Interviewer: The site on this target, a YbaB/EbfC family DNA-binding protein from Nonomuraea deserti, mixes greasy helical surfaces with exposed backbone and scattered charges. A binder has to cover the hydrocarbon without leaving polar groups short of partners. Here are the two chains.

Target: MAVSEPDAAIGRLESLTGTGESPGGRARAVVSAGGLVEEISLGPRAMRMTSQELTAEVLAAVEGARTDERRKAQQVMSEALGEAIAPDELDPDKVAARLARMLASVEALRPSGQV

Starting minibinder: DFSKEKKEEIRKEAKEFAEELGEKAKELVEKYKKKGKEAAEKAKILAAWLIMQGNQVVNVVESALDILDAN

Folding the sequences together gives this model.
Amino acid sequence: MAVSEPDAAIGRLESLTGTGESPGGRARAVVSAGGLVEEISLGPRAMRMTSQELTAEVLAAVEGARTDERRKAQQVMSEALGEAIAPDELDPDKVAARLARMLASVEALRPSGQV
Amino acid sequence: DFSKEKKEEIRKEAKEFAEELGEKAKELVEKYKKKGKEAAEKAKILAAWLIMQGNQVVNVVESALDILDAN
């Protein structure tokens, strides 16, 4: 199949990345549209964190990066779809909620002591 | 918990959700197939995005588990 308008929109989606930072700015992450964590960067203060604190900061940065990628993707989708497809068919909030629950489950596997 | 079993449960949940999104993608393509070429083409875009979100869910969960294991 030759390149079509749907293929161009899909290509735009596939090329997106999201970036996120933990609330304290100690960790930063980059996530691709396919969900690969392409980069994790730690700020200078990260070296003083416990393993448990570091895990929480990195997971928060990854979640932020995914949220940023979703925001960009929603804009691409809005431009590509216009009003032709009902918004309920997208339902990105359901995907985000399920992922957040799974990430919370991962975080719950950490040893106690998360303050 | 330190259980490998719990980690595998989370992996399974991520994979099952990605499969659910894949099934939704198929349903969307079929649903809009008869509603005109523009709608059918746009449904393909949405379906591809759902598949990408499924891949994202699996990959993000795997990365999170790797981060946990590193600590």

How does the binder sit?

Designer: Its first helix lies along the target's V95, M102 and L109, while its second reaches from the target's P6 and M77, past the loop at G34, to L59 and V106. These structures, like every change in binding we discuss, come from prediction rather than experiment.

Interviewer: What happens with A64N, in the binder's second helix?

Designer: The modelled interface improves. The alanine rests against target V106, whereas the asparagine meets target L103. The longer side chain may fit this spot more fully, though no new hydrogen bond from it explains the gain. This variant becomes the best design so far.

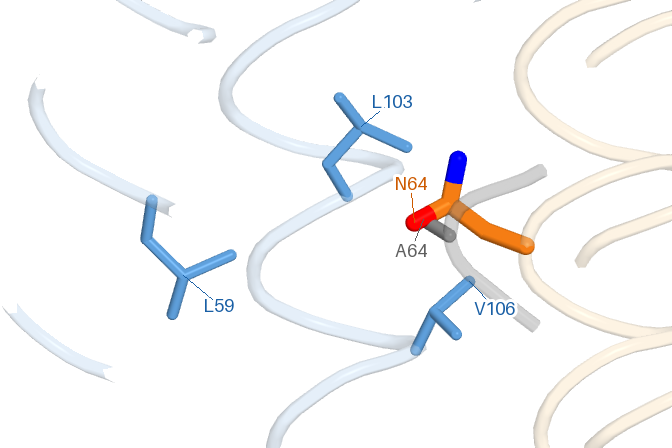
A64N near target L59, L103 and V106, with the old side chain gray, the new one orange and target residues blue. These views use one predicted model apiece and draw its polar contacts as dashes; some don't hold up in repeat predictions, and the text doesn't count them.

Interviewer: And N55Q, on the same helix?

Designer: The modelled interface is essentially unchanged. The asparagine has no lasting partner, and glutamine, one carbon longer, only grazes target G34. The position seems peripheral, and the swap is left out.

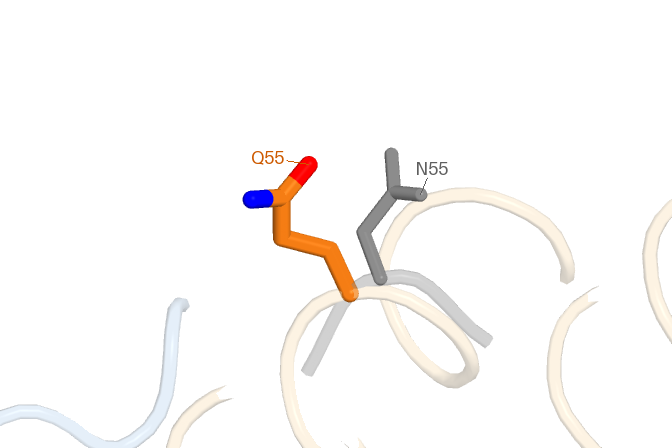
N55Q, with no target residue close enough to draw.

Interviewer: How about K24E in the first helix, with E41D and L46Y in the second?

Designer: Together they make the modelled interface deteriorate. E24 reaches target L90, and D41 sits more firmly on target P6. Y46 keeps the leucine's contacts with target M77 and L81 and hydrogen-bonds to the backbone of L90, but loses E89. Binder L28 and Y32 lose that glutamate too. The ring may disturb this target loop, though the swaps can't be separated here. None is kept.

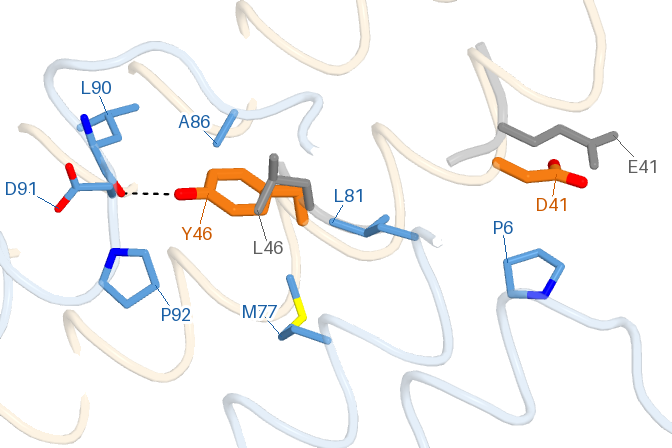
L46Y and E41D with target P6, M77, L81, A86 and L90 to P92.

Interviewer: What does F17L do in the first helix?

Designer: The modelled interface deteriorates sharply. Phenylalanine spans target V95, R98 and M102, while leucine reaches only R98. Both are hydrophobic, so the breadth of the ring is probably what matters. F17 stays.

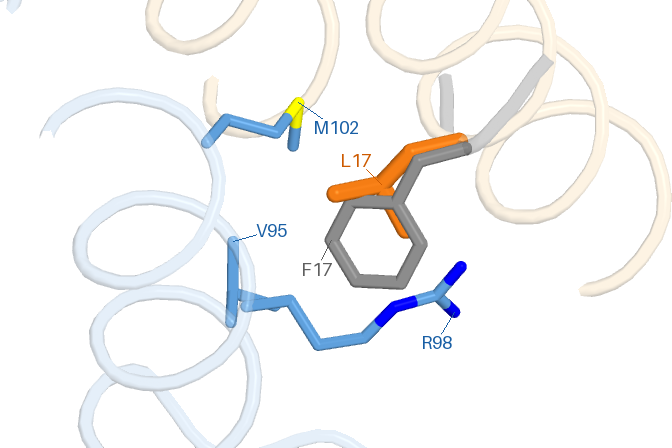
F17L beside target V95, R98 and M102.

Interviewer: Suppose we reverse a charge with E41K.

Designer: That brings a large deterioration in the modelled interface. The glutamate only brushes target P6, and lysine finds no steady partner. Elsewhere, binder Y32 loses its hold on target I85, A86 and E89. A positive charge may be unwelcome near the start of a target helix, but the local contacts hardly explain so large a loss. The swap is dropped.

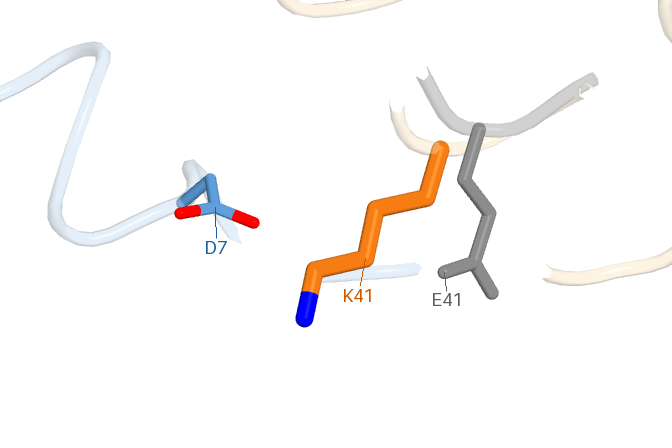
E41K near target D7.

Interviewer: What about K24E and E41D with L28V?

Designer: With this set the modelled interface improves. K24 has no steady partner, but E24 forms a salt bridge with target K94. D41 settles against target P6, and the shorter V28 draws back from target E89. The new charge pair may help, though no swap is tested alone. Since the earlier trio differs only in having L46Y instead of L28V, that choice appears to matter. All three enter the best design so far.

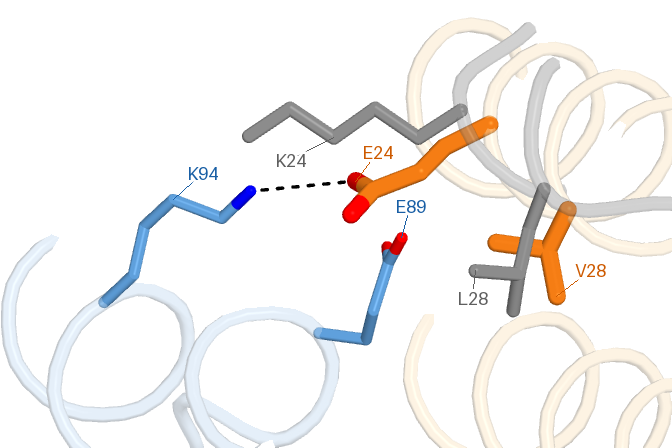
K24E and L28V with target E89 and K94.

Interviewer: Next, L46F, N64D and L68F, all in the second helix?

Designer: The modelled interface deteriorates, and the binder shifts position. F46 gives up target L81 and spreads over L90 to P92. D64 leaves target L103 and just skims L59 and R66, while F68 trades target L109 for P111. Binder F17 and L21 both lose target V95. The added bulk may be levering the helices out of place, but I can't single out one swap. The set is discarded.

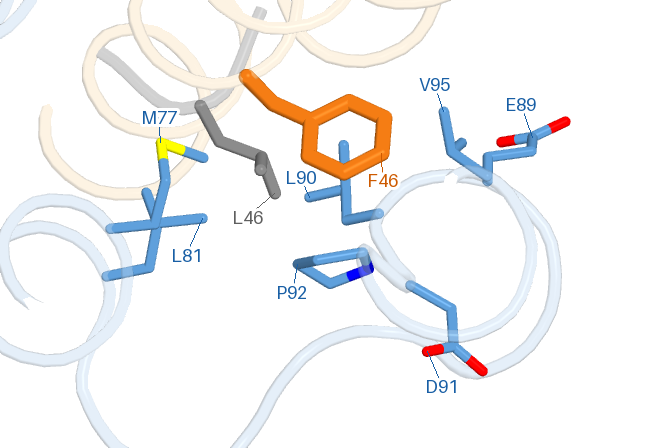
L46F among target M77, L81, E89 to P92 and V95.

Interviewer: And K31R, W49E and N71E?

Designer: Overall, the modelled interface holds level. In the first helix, R31 preserves the lysine's salt bridge with target E89. In the second, replacing tryptophan with glutamate sheds target L13 and L90 but retains M77. At the binder's tail, E71 turns a glancing contact with target R110 into a salt bridge. Gains and losses may cancel, or the large ring may matter less than it looks. Nothing is carried forward.

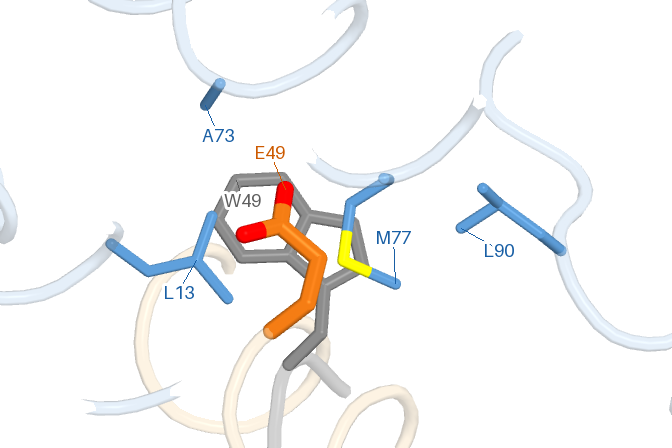
W49E with target L13, A73, M77 and L90.

Interviewer: What does L46Y do by itself?

Designer: Alone, it makes the modelled interface deteriorate. Tyrosine retains the leucine's contacts with target M77, L81 and E89, adds L90, and hydrogen-bonds to the backbone of E89. Binder K42, meanwhile, loses target I85. Extra contacts needn't mean a better fit: the rigid ring may crowd the loop, or its hydroxyl may gain too little for leaving water. Leucine remains.

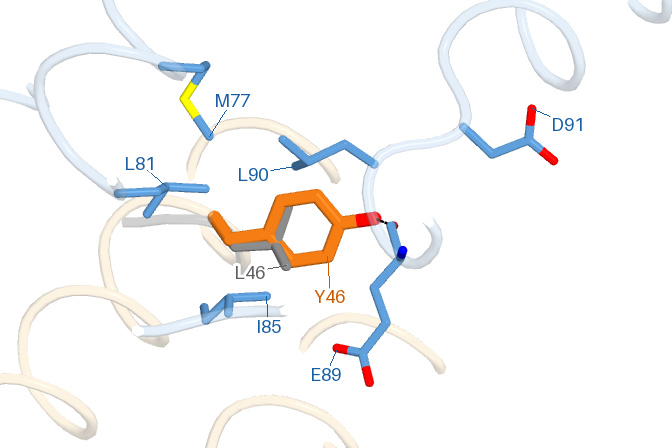
L46Y beside target M77, L81, I85 and E89 to D91.

Interviewer: How do Y32F, V60T and L68I fare together?

Designer: The modelled interface deteriorates greatly. Y32, late in the first helix, touches target I85 and E89 and hydrogen-bonds to the backbone of A86; phenylalanine, lacking the hydroxyl, holds none of these. T60 exchanges target G35 for R66 while staying against the greasy L99 and L103, and I68 moves from target L109 to V106. Binder Q56 also loses its bond to the backbone of target A33. Several losses could contribute, and all three swaps are set aside.

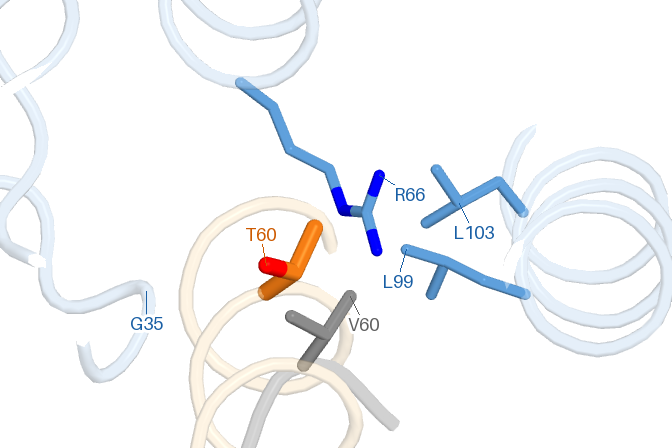
V60T with target G35, R66, L99 and L103.

Interviewer: What about L21M, in the first helix?

Designer: There is a steep deterioration in the modelled interface. Leucine leans on target V95, but methionine makes no lasting contact. The salt bridge from binder E24 to target K94 goes too, as do links from binder Y32 to the target loop. A branched side chain probably braces this helix better than a flexible one, so L21 stays.

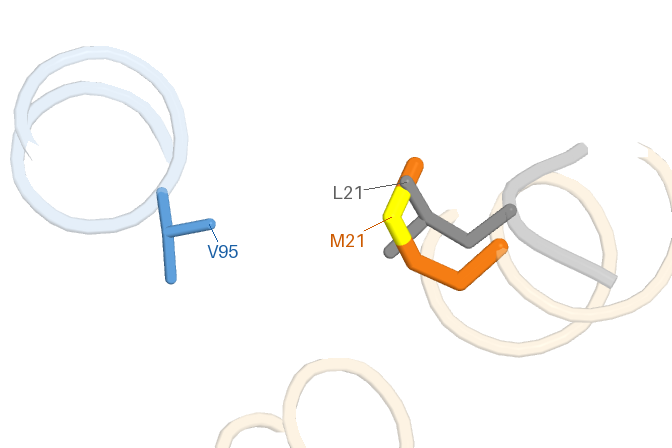
L21M next to target V95.

Interviewer: And E20A in the first helix, with I45T and A48L in the second?

Designer: The modelled interface deteriorates severely, and no reliable arrangement of the complex emerges. Before the swaps, E20 pairs with target R98, I45 covers target P6, A9, M77 and A80, and A48 fits against target I10. Removing a charge, making a greasy contact polar and enlarging a small residue could each hurt, but there are no trustworthy new contacts to judge by. None is adopted.

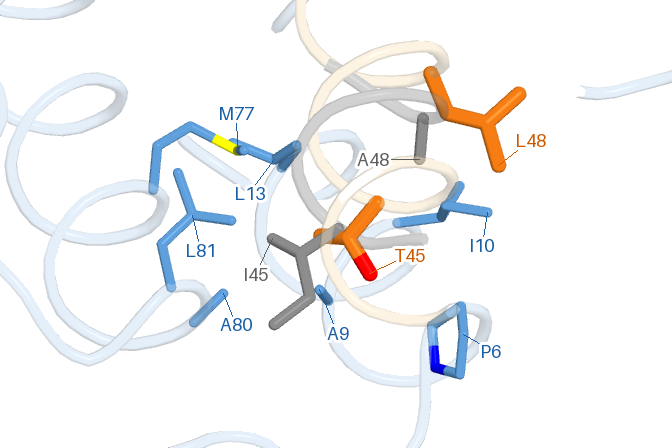
I45T and A48L with target P6, A9, I10, L13, M77, A80 and L81.

Interviewer: What comes of W49K, V60Q and N71Q?

Designer: Here the modelled interface improves. K49 keeps only target M77 from the tryptophan's contacts. Q60 leaves target G35, L99 and L103 for R66, and Q71 moves from the edge of target R110 onto S51 and T55. Binder Q56 gains a hydrogen bond to target E69, although binder E24 loses target K94 and binder Y32 lets go of the loop. Long polar side chains may suit these spots by offering carbon to pack and tips that tolerate water. The credit belongs to the set, which joins the best design so far.

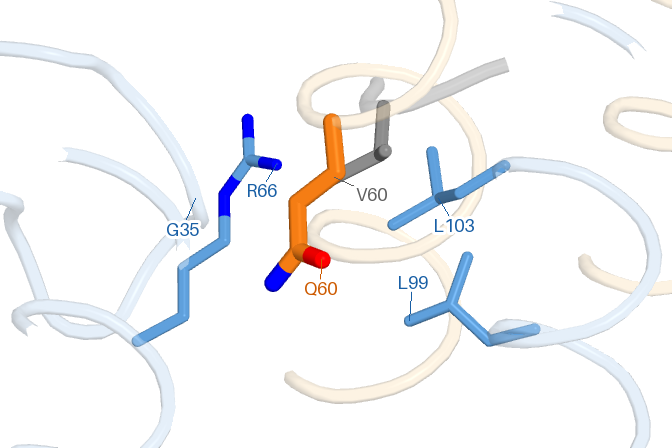
V60Q near target G35, R66, L99 and L103.

Interviewer: On that background, what about Y32F, L65I and L68I?

Designer: The modelled interface stays about the same. Y32 now has no steady partner, and phenylalanine just brushes target I85. I65 meets target V106 as leucine does, and I68 adds target L59 to V106 and R110. Two of these swaps were in the earlier set with V60T, so that loss may reflect the threonine or the different background. These are not retained.

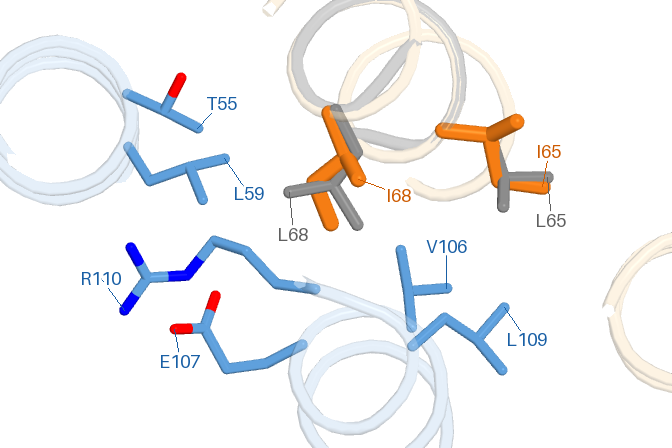
L68I and L65I with target T55, L59, V106, E107, L109 and R110.

Interviewer: And L46Y in this setting?

Designer: The modelled interface deteriorates markedly. Leucine now rests on target P87. Tyrosine keeps that and adds target M77, while binder N64 loses target L59. Those changes say little about the size of the drop, but every variant with a ring at 46 fares worse, which suggests limited room. L46 is kept.

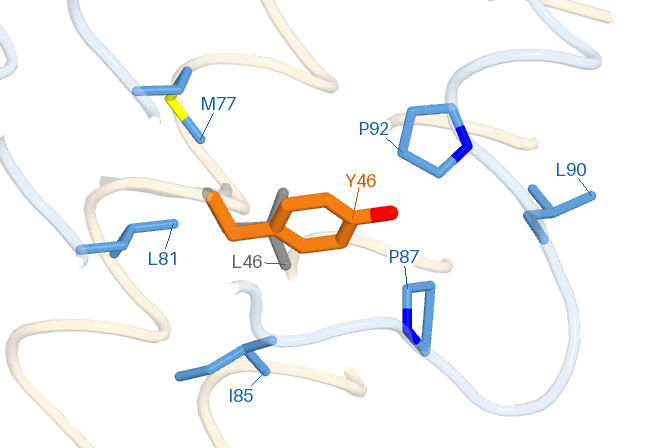
L46Y among target M77, L81, I85, P87, L90 and P92.

Interviewer: What about L65I alone?

Designer: It leaves the modelled interface much as it is. Either isomer lies against target V106, and binder L68 picks up target L59. The branching seems unimportant here, and leucine stays.

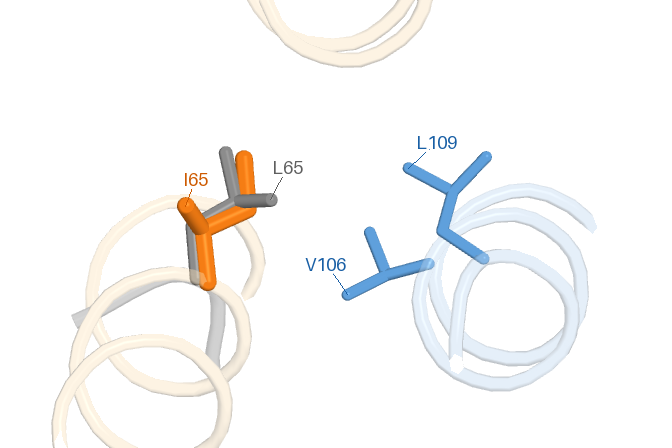
L65I beside target V106 and L109.

Interviewer: And E13D, F17Y and Q71N?

Designer: The modelled interface deteriorates heavily, with no dependable placement of the binder. Beforehand, E13 lies on target M102, F17 on target V95, R98 and M102, and Q71 on target S51 and T55. Two swaps shorten a side chain, and the other brings a hydroxyl to a largely greasy patch. Any might be responsible, and all are left out.

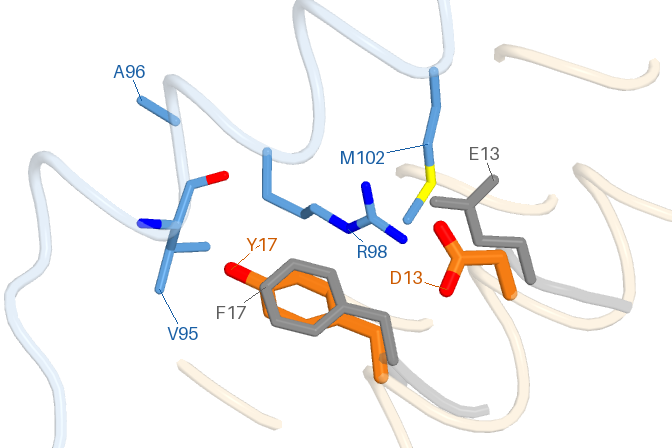
F17Y and E13D, laid onto the earlier design's pose, with target V95, A96, R98 and M102.

Interviewer: Which design comes out best overall?

Designer: The one carrying K24E, L28V, E41D, W49K, V60Q, A64N and N71Q. Its modelled interface is greatly improved over the start, and the prediction of that interface is confident.

Final design: DFSKEKKEEIRKEAKEFAEELGEEAKEVVEKYKKKGKEAADKAKILAAKLIMQGNQVVNQVESNLDILDAQ

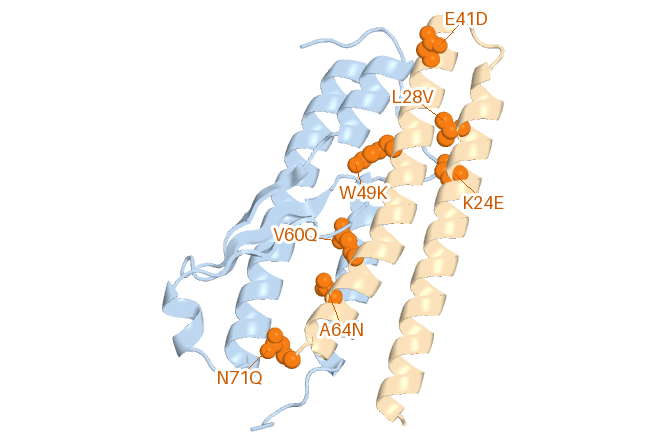
The final complex, with the target pale blue, the binder pale orange and side chains that differ from the start as orange spheres.

Interviewer: So what does this target want from a binder?

Designer: The predictions favor well-fitted hydrophobic anchors. The clearest are binder F17, a plain aromatic ring across target V95, R98 and M102, and binder L21, a branched side chain on target L90 and V95. Binder L46 does best as leucine beside the target loop around P87. Binder I45 and the small A48 cover the target's first helix, though neither is tested alone, and position 65 accepts leucine or isoleucine against target V106.

Around these, the predictions favor polar side chains: asparagine at binder 64, which finally hydrogen-bonds to target R66, and, as a group, lysine at 49 with glutamines at 60 and 71. Binder K42, Q56 and N59 bond to exposed target backbone, and binder K31 pairs with target E89. Acids at binder 24 and 41 arrive in a favorable set, although E24 ends up near the like charge of target E89.

They disfavor leucine at binder 17, methionine at 21, lysine at 41 and an aromatic ring at 46, even when that ring touches more of the target.